User: The target is a bacterial STAS/SEC14 domain-containing protein.

Target sequence: MIDLIDIGIDDALAFRVEGSITKDEMTTVLNHAREKIEAHDTIVLFEQIDSFGSVEMGALVEEFKYLFEVGISNIRKAAVLTDKKWVTKVVALEDKVFKSIEMKCFPISEREAAIAFLREA

Starting minibinder sequence: SRAVRRLLRRIRRLARAYRELAEEVLREAEALDPGDEEEREEAEELRLISRAIANSSEALEIVEEMLTEENQ

Structure prediction before any mutation:
């Protein structure tokens, strides 16, 4: 499940992940990202990962299609909130590949620190 | 074009990196003690995570194929 959330930043795409992600849920989030990029040119990401399940292959394909065709250069920063150590390892890997995106992990309890990080220039 | 070729190389690099990470996570799961209940539960979670990372690698390979076909 992906739920869109509001963190009080106009040029942010913010969502919470719990369990499994379907293609329809991913498509909804990507459409919202497109709207934000059209309005603001570049955006920041706030990603809270409470738990992990499966992700449909179609959802993964749509996500990566979007990122490589239209989205990577339009993302400035990403805050990933998680208490899972394996997520930190994934973020470290992605940070090495997506060098234009400044990425940082935070414990879920540190929401305000993550928001402050996204607001920094 | 040069831009597409650079993009394809980045996609291939990321797919390989995800596959290597999935293998590392699987090795971590296999190193846990199946006789300890907490470690058994952690190993099950790590195996699910390893599969998810491997699926991300596969999805990248699909996207690479799509982009290659579109630029022939």
């Amino acid at each position: 499940m992906i739920d869109l959330i509001d963190i009080g930043i106009d040029d942010a795409l913010a969502f919470r992940v719990e369990g499994s992600i379907t293609k329809d849920e991913m498509t909804t989030v990507l459409n919202h990202a497109r709207e934000k990029i059209e309005a603001h040119d570049t955006i920041v990401l706030f990603e809270q990962i409470d738990s992990f399940g499966s992700v449909e292959m179609g959802a993964l394909v749509e996500e990566f299609k979007y990122l490589f065709e239209v989205g990577i250069s339009n993302i400035r920063k990403a805050a990933v909130l998680t208490d899972k150590k394996w997520v930190t390892k994934v973020v470290a890997l992605e940070d090495k590949v997506f060098k234009s995106i400044e990425m940082k992990c935070f414990p879920i309890s540190e929401r305000e620190a993550a928001i402050a990080f996204l607001r920094e220039a | 074009s040069r831009a597409v070729r650079r993009l394809l190389r980045r996609i291939r690099r990321l797919a390989r990196a995800y596959r290597e990470l999935a293998e590392e996570v699987l090795r971590e799961a296999e190193a846990l003690d199946p006789g300890d209940e907490e470690e058994r539960e952690e190993a099950e979670e790590l195996r699910l995570i390893s599969r998810a990372i491997a699926n991300s690698s596969e999805a990248l390979e699909i996207v690479e194929e799509m982009l290659t076909e579109e630029n022939q």

Reply: All structures and binding outcomes here come from computed models of the complex, not from measurements.

User: Tell me whether editing binder Ala59 to Val gains or loses affinity for the target.

Reply: It loses predicted affinity, so the starting design remains the reference, meaning the best design so far. Ala59, on the binder's second helix, nestles against target Leu60, Val61 and Phe64. With valine, the model finds no reliable binding arrangement, which suggests that a branched side chain is too bulky here.

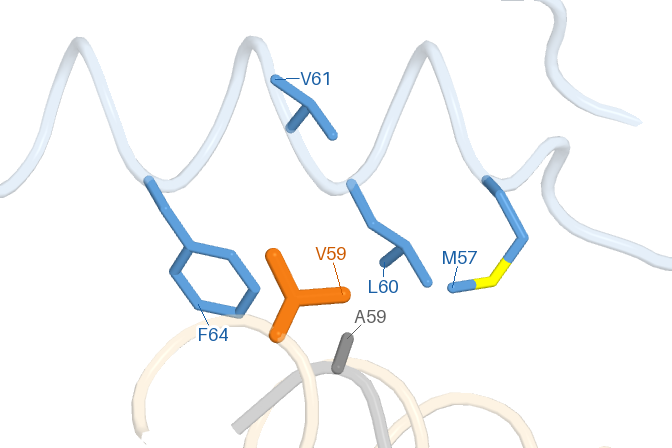
Binder Ala59 to Val, with the old side chain in gray, the new one in orange, and target Met57, Leu60, Val61 and Phe64 in blue. Dashes in these pictures mark polar contacts in a single prediction; the text follows the consensus of the predictions, so the two can differ.

User: Is the Leu7 to Phe candidate worth synthesizing if my goal is tighter binding?

Reply: Probably not; predicted binding looks unchanged. Either side chain reaches from the binder's first helix to target Phe68. Binder Val4 and Leu67 gain contact with that ring while binder Ile11 and Leu60 lose it, so the packing seems to shift without improving. The reference keeps Leu7.

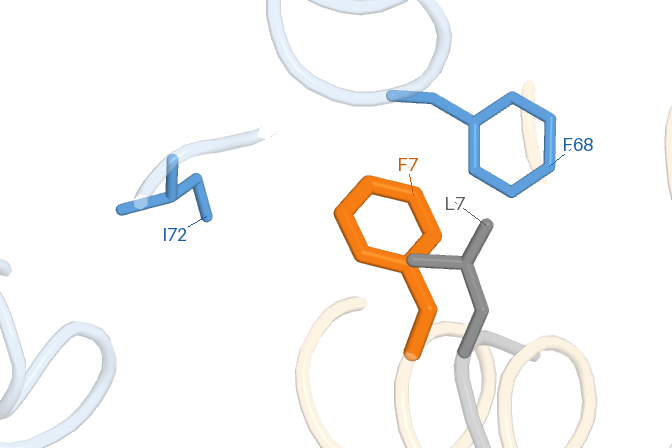
Binder Leu7 to Phe, with target Phe68 and Ile72.

User: Does editing binder Leu60 to Pro leave binding better or worse than the reference?

Reply: Worse, by prediction, so leucine stays. Binder Leu60 lies against target Phe64 and Phe68, whereas the proline candidate cannot be placed with confidence. Proline lacks the backbone hydrogen that a helix uses for hydrogen bonding, so it may distort the second helix as well as remove hydrophobic packing.

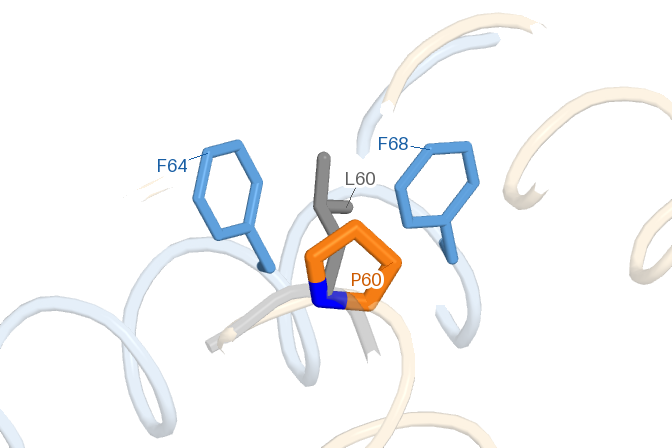
Binder Leu60 to Pro, overlaid on the reference's pose, with target Phe64 and Phe68.

User: Does the Glu70 to Asp candidate gain or lose affinity?

Reply: Neither; computed affinity is about the same, and Glu70 stays. This position, near the end of the binder's second helix, makes no lasting contact with the target in either form. Shortening the side chain while keeping its charge probably changes little at the interface.

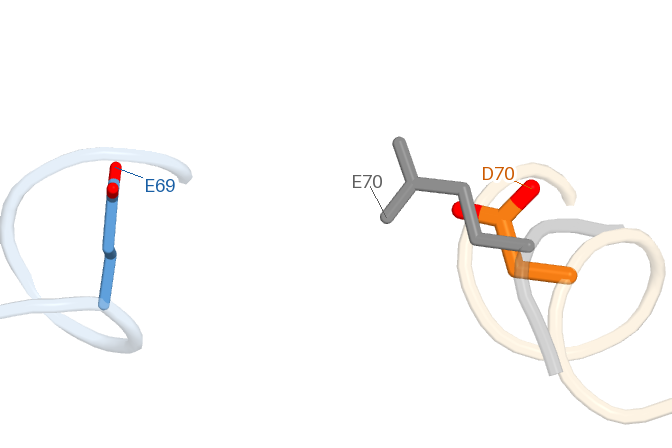
Binder Glu70 to Asp, with target Glu69.

User: For tighter binding, is the Ala52 to Ile candidate worth making?

Reply: Yes, likely worth it: predicted binding is far better. On the second helix, Ala52 touches target Phe52, while isoleucine reaches target Val55. Binder Leu48 also gains packing with target Gly53, and binder Glu45 with target Lys84. The larger hydrophobic side chain plausibly fills space that alanine leaves open. This candidate becomes the reference.

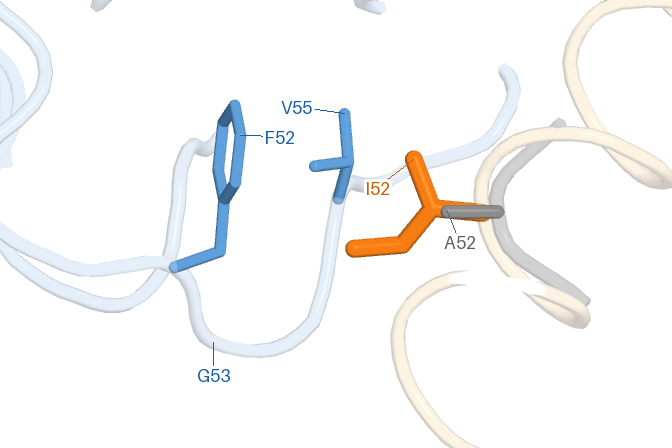
Binder Ala52 to Ile, with target Phe52, Gly53 and Val55.

User: Tell me whether binder Leu48 to Asp binds better or worse than this reference.

Reply: Far worse in the prediction, so Leu48 stays. From the second helix, leucine rests against target Gly53 in a loop, while aspartate holds no consistent contact. The likely cost is losing that packing and bringing a negative charge near the loop with no compensating interaction.

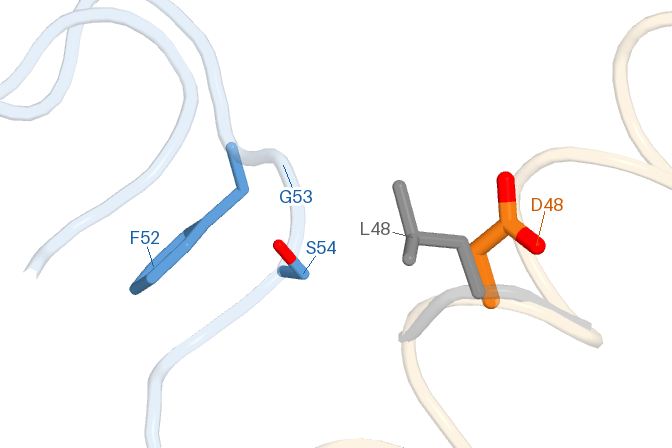
Binder Leu48 to Asp, with target Phe52, Gly53 and Ser54.

User: Does the binder gain or lose affinity with Leu14 to Ala?

Reply: It gains predicted affinity, and Ala14 joins Ile52 in the reference. Leu14, on the first helix, meets target Leu93, Val97 and Phe98, while alanine keeps only Val97. The contacts alone don't explain the gain, though a smaller side chain may let the helix sit more comfortably.

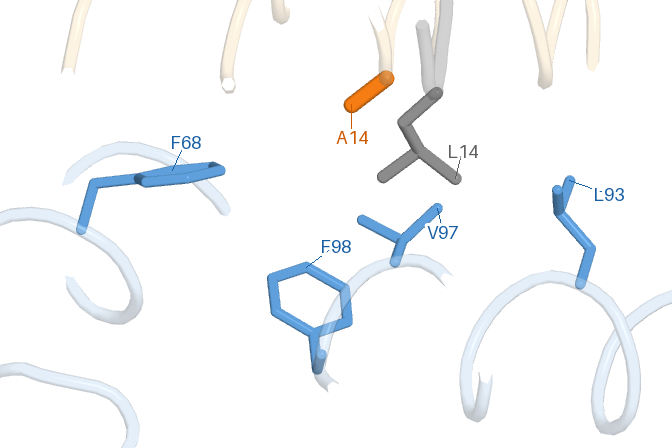
Binder Leu14 to Ala, with target Phe68, Leu93, Val97 and Phe98.

User: Would the Ile11 to Phe candidate be worth synthesizing for a tighter binder?

Reply: No, it is predicted to bind far worse, so Ile11 stays. Both side chains contact target Phe68 from the first helix. With phenylalanine, binder Leu60 loses its contact with Phe68 and binder Leu67 gains one. The rigid ring may crowd this area, although that exchange hardly accounts for so large a loss.

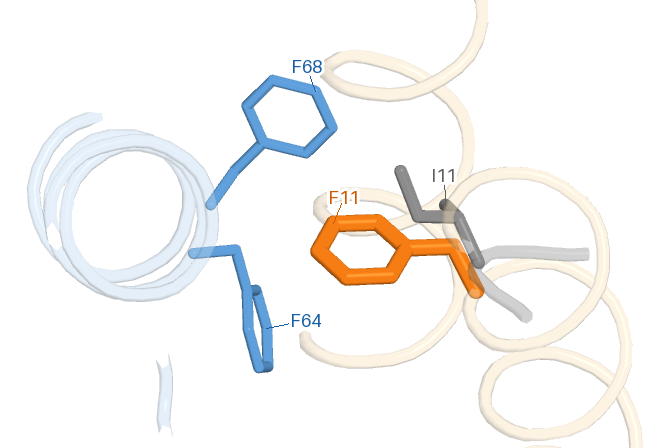
Binder Ile11 to Phe, with target Phe64 and Phe68.

User: Is binding better or worse than the reference with binder Ala59 to Gln?

Reply: Far worse, according to the model, and Ala59 is kept. Alanine's fit against target Leu60, Val61 and Phe64 gives way to an uncertain placement of the binder. Since both hydrophobic valine and polar glutamine fare poorly, limited room is the likeliest shared cause.

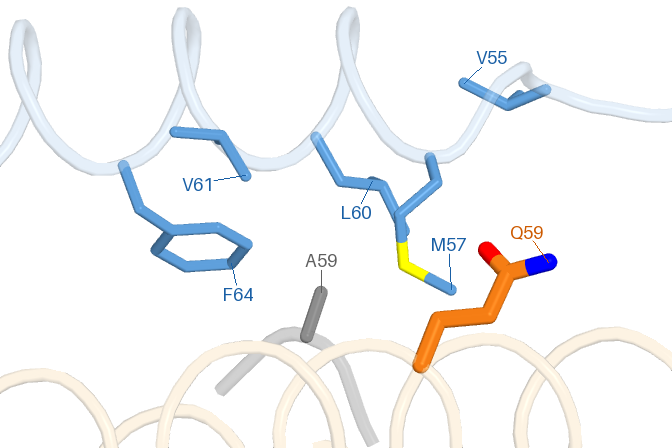
Binder Ala59 to Gln, with target Val55, Met57, Leu60, Val61 and Phe64.

User: Tell me whether the Ile49 to Gly candidate gains or loses affinity.

Reply: It gains a great deal of predicted affinity. Ile49, on the second helix, lies against target Phe52 and Trp86, while glycine only grazes Trp86. However, binder Val25 and Glu45 now pack against that tryptophan, and Glu45 also hydrogen-bonds to it. Glycine usually costs helix stability, but here it seems to make room for neighbors to engage the ring. The reference now carries Ala14, Gly49 and Ile52.

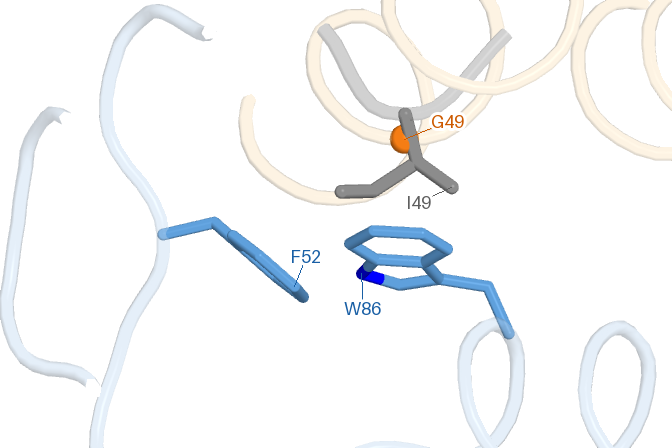
Binder Ile49 to Gly, with target Phe52 and Trp86.

User: If I want tighter binding, should I synthesize the Ile11 to Leu candidate?

Reply: Probably not; modelled binding looks unchanged, and Ile11 stays. Leucine preserves the contact with target Phe68, which binder Arg10 now touches too. Set beside the phenylalanine result, this suggests that the position suits a medium aliphatic side chain better than an aromatic ring.

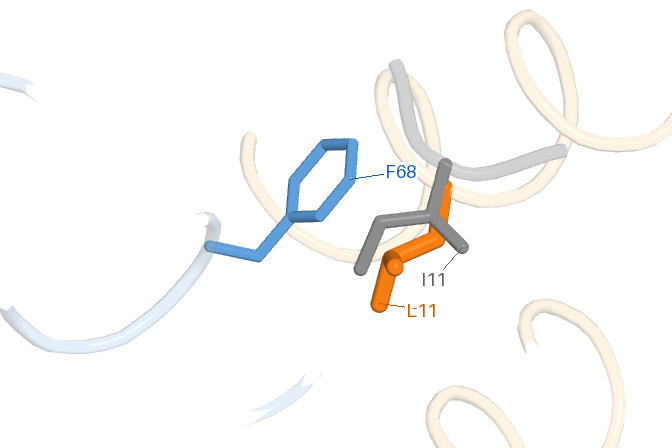
Binder Ile11 to Leu, with target Phe68.

User: Does binder Met66 to Val leave binding better or worse than the reference?

Reply: Neither; predicted binding looks about equal. Met66, late in the second helix, touches target Val61, while the shorter valine has no persistent partner on the target. That contact apparently contributes little. The reference keeps Met66.

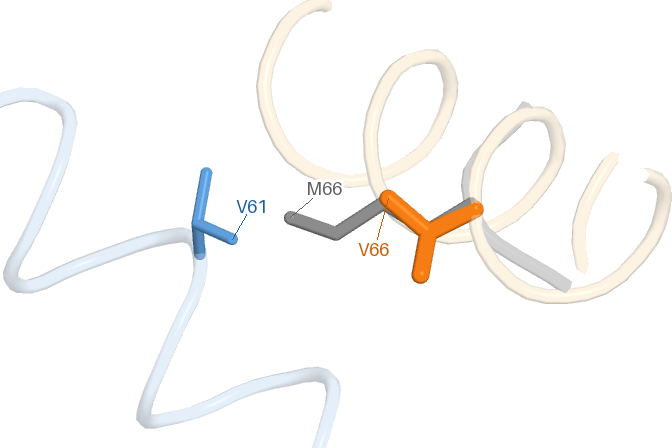
Binder Met66 to Val, with target Val61.

User: Is affinity gained or lost with binder Leu48 to Asn?

Reply: Neither; expected affinity is about the same, so Leu48 stays. Leucine packs against target Phe52 and Gly53, whereas asparagine hydrogen-bonds to their backbone. Elsewhere, binder Val63 loses contact with target Phe64, and binder Glu70 is no longer near the like charge of target Glu69. Hydrogen bonding may replace the lost packing, a compensation that aspartate lacks in the earlier reference.

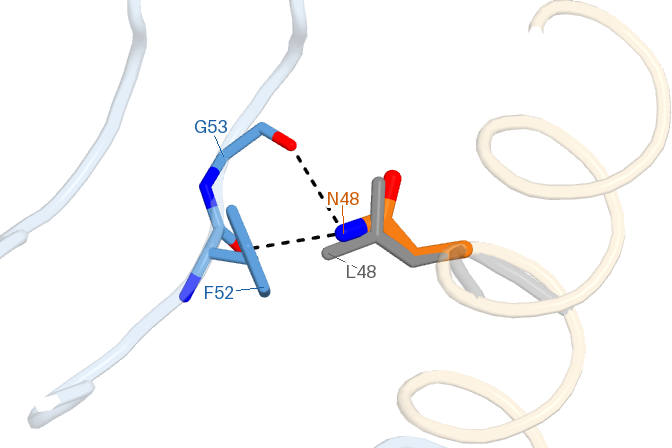
Binder Leu48 to Asn, with target Phe52 and Gly53.

User: Is the Asn55 to Leu candidate worth making to tighten binding?

Reply: Probably not; computed binding looks unchanged, and Asn55 stays. From the second helix, asparagine contacts target Met57, and leucine adds target Leu60. Binder Tyr18 gains packing with target Glu94, but binder Leu48 loses target Gly53, so the changes may offset each other.

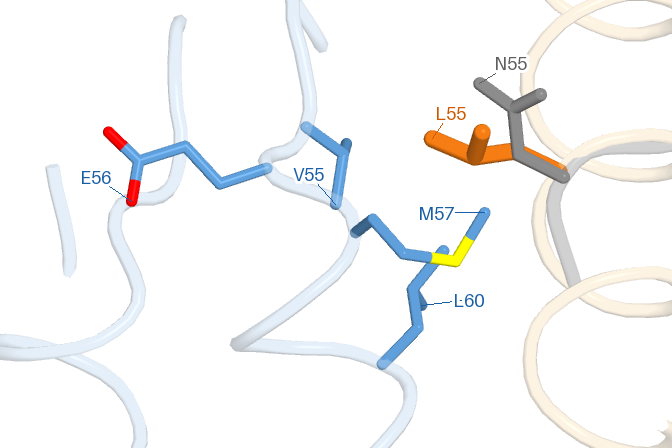
Binder Asn55 to Leu, with target Val55, Glu56, Met57 and Leu60.

User: Tell me whether the Ala17 to Trp candidate binds better or worse than the reference.

Reply: Neither; the two are predicted to bind about equally. Ala17, on the first helix, touches target Leu93, and tryptophan extends to target Lys96 and Val97 as well. There appears to be room for the ring, but the wider contact brings no clear benefit, so Ala17 stays.

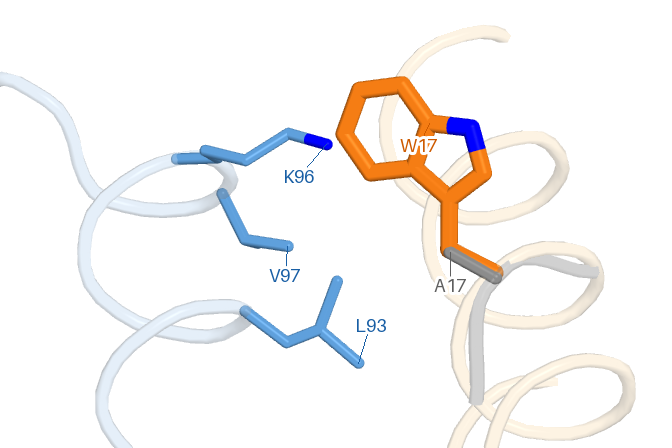
Binder Ala17 to Trp, with target Leu93, Lys96 and Val97.

User: Does editing binder Glu28 to Asn gain or lose affinity?

Reply: Neither; predicted affinity holds about level, and Glu28 stays. This first-helix glutamate forms a salt bridge with target Lys89, which the shorter, neutral asparagine scarcely reaches. Surface salt bridges often add little because water competes for both charges, and that may apply here.

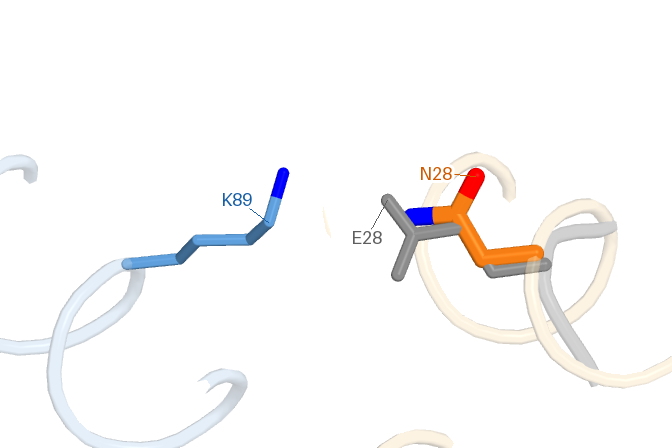
Binder Glu28 to Asn, with target Lys89.

User: Is the Leu46 to Lys candidate worth synthesizing for tighter binding?

Reply: Probably not; binding looks unchanged in the prediction, so Leu46 stays. On the second helix, leucine leans against target Trp86, while lysine makes no sustained target contact. Binder Tyr18 gains packing with target Glu94. Either that compensates, or the leucine is a minor partner of the tryptophan.

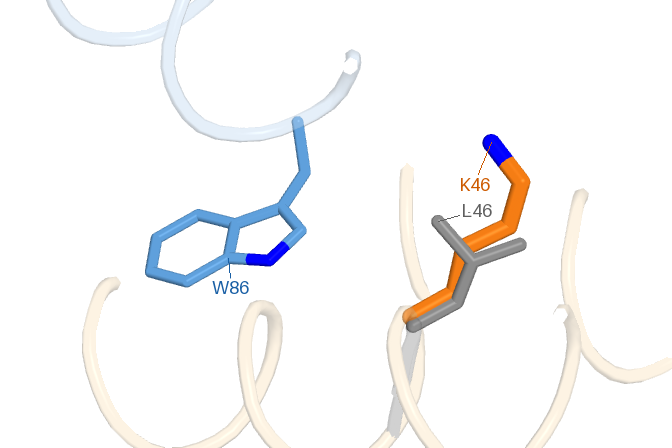
Binder Leu46 to Lys, with target Trp86.

User: Which candidate ranks best overall?

Reply: The one combining Leu14 to Ala, Ile49 to Gly and Ala52 to Ile. It is predicted to bind far better than the start, and its interface is modelled with confidence.

Final sequence: SRAVRRLLRRIRRAARAYRELAEEVLREAEALDPGDEEEREEAEELRLGSRIIANSSEALEIVEEMLTEENQ

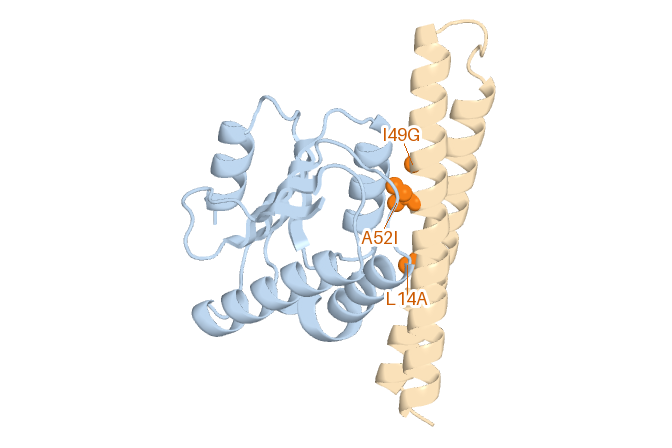
The whole final complex, with the target in pale blue, the binder in pale orange, and side chains that differ from the start as orange spheres.

User: What does this target want from a binder?

Reply: The predictions favor two helices presenting a closely fitted, mostly hydrophobic face. Binder Leu7, Ile11 and Leu60 cover target Phe68, while binder Ala59, Ile62 and Val63 gather around target Val61. Binder Tyr18, Leu21 and Ile53 cover the patch at target Val90 and Leu93, with the tyrosine hydrogen-bonding to target Glu94, though no candidate varies those three.

Size appears decisive. The models prefer a larger hydrophobic residue, isoleucine, at binder position 52, but alanine at 14 and 59 and glycine at 49, where binder Val25 and Glu45 can then meet target Trp86. Binder position 11 accepts isoleucine or leucine, and 48 accepts leucine's packing or asparagine's hydrogen bonds to the target backbone.

They disfavor added bulk at binder position 59, phenylalanine at 11, aspartate at 48 and proline at 60, and they offer no clear reward for simply adding contacts at 17 or 55.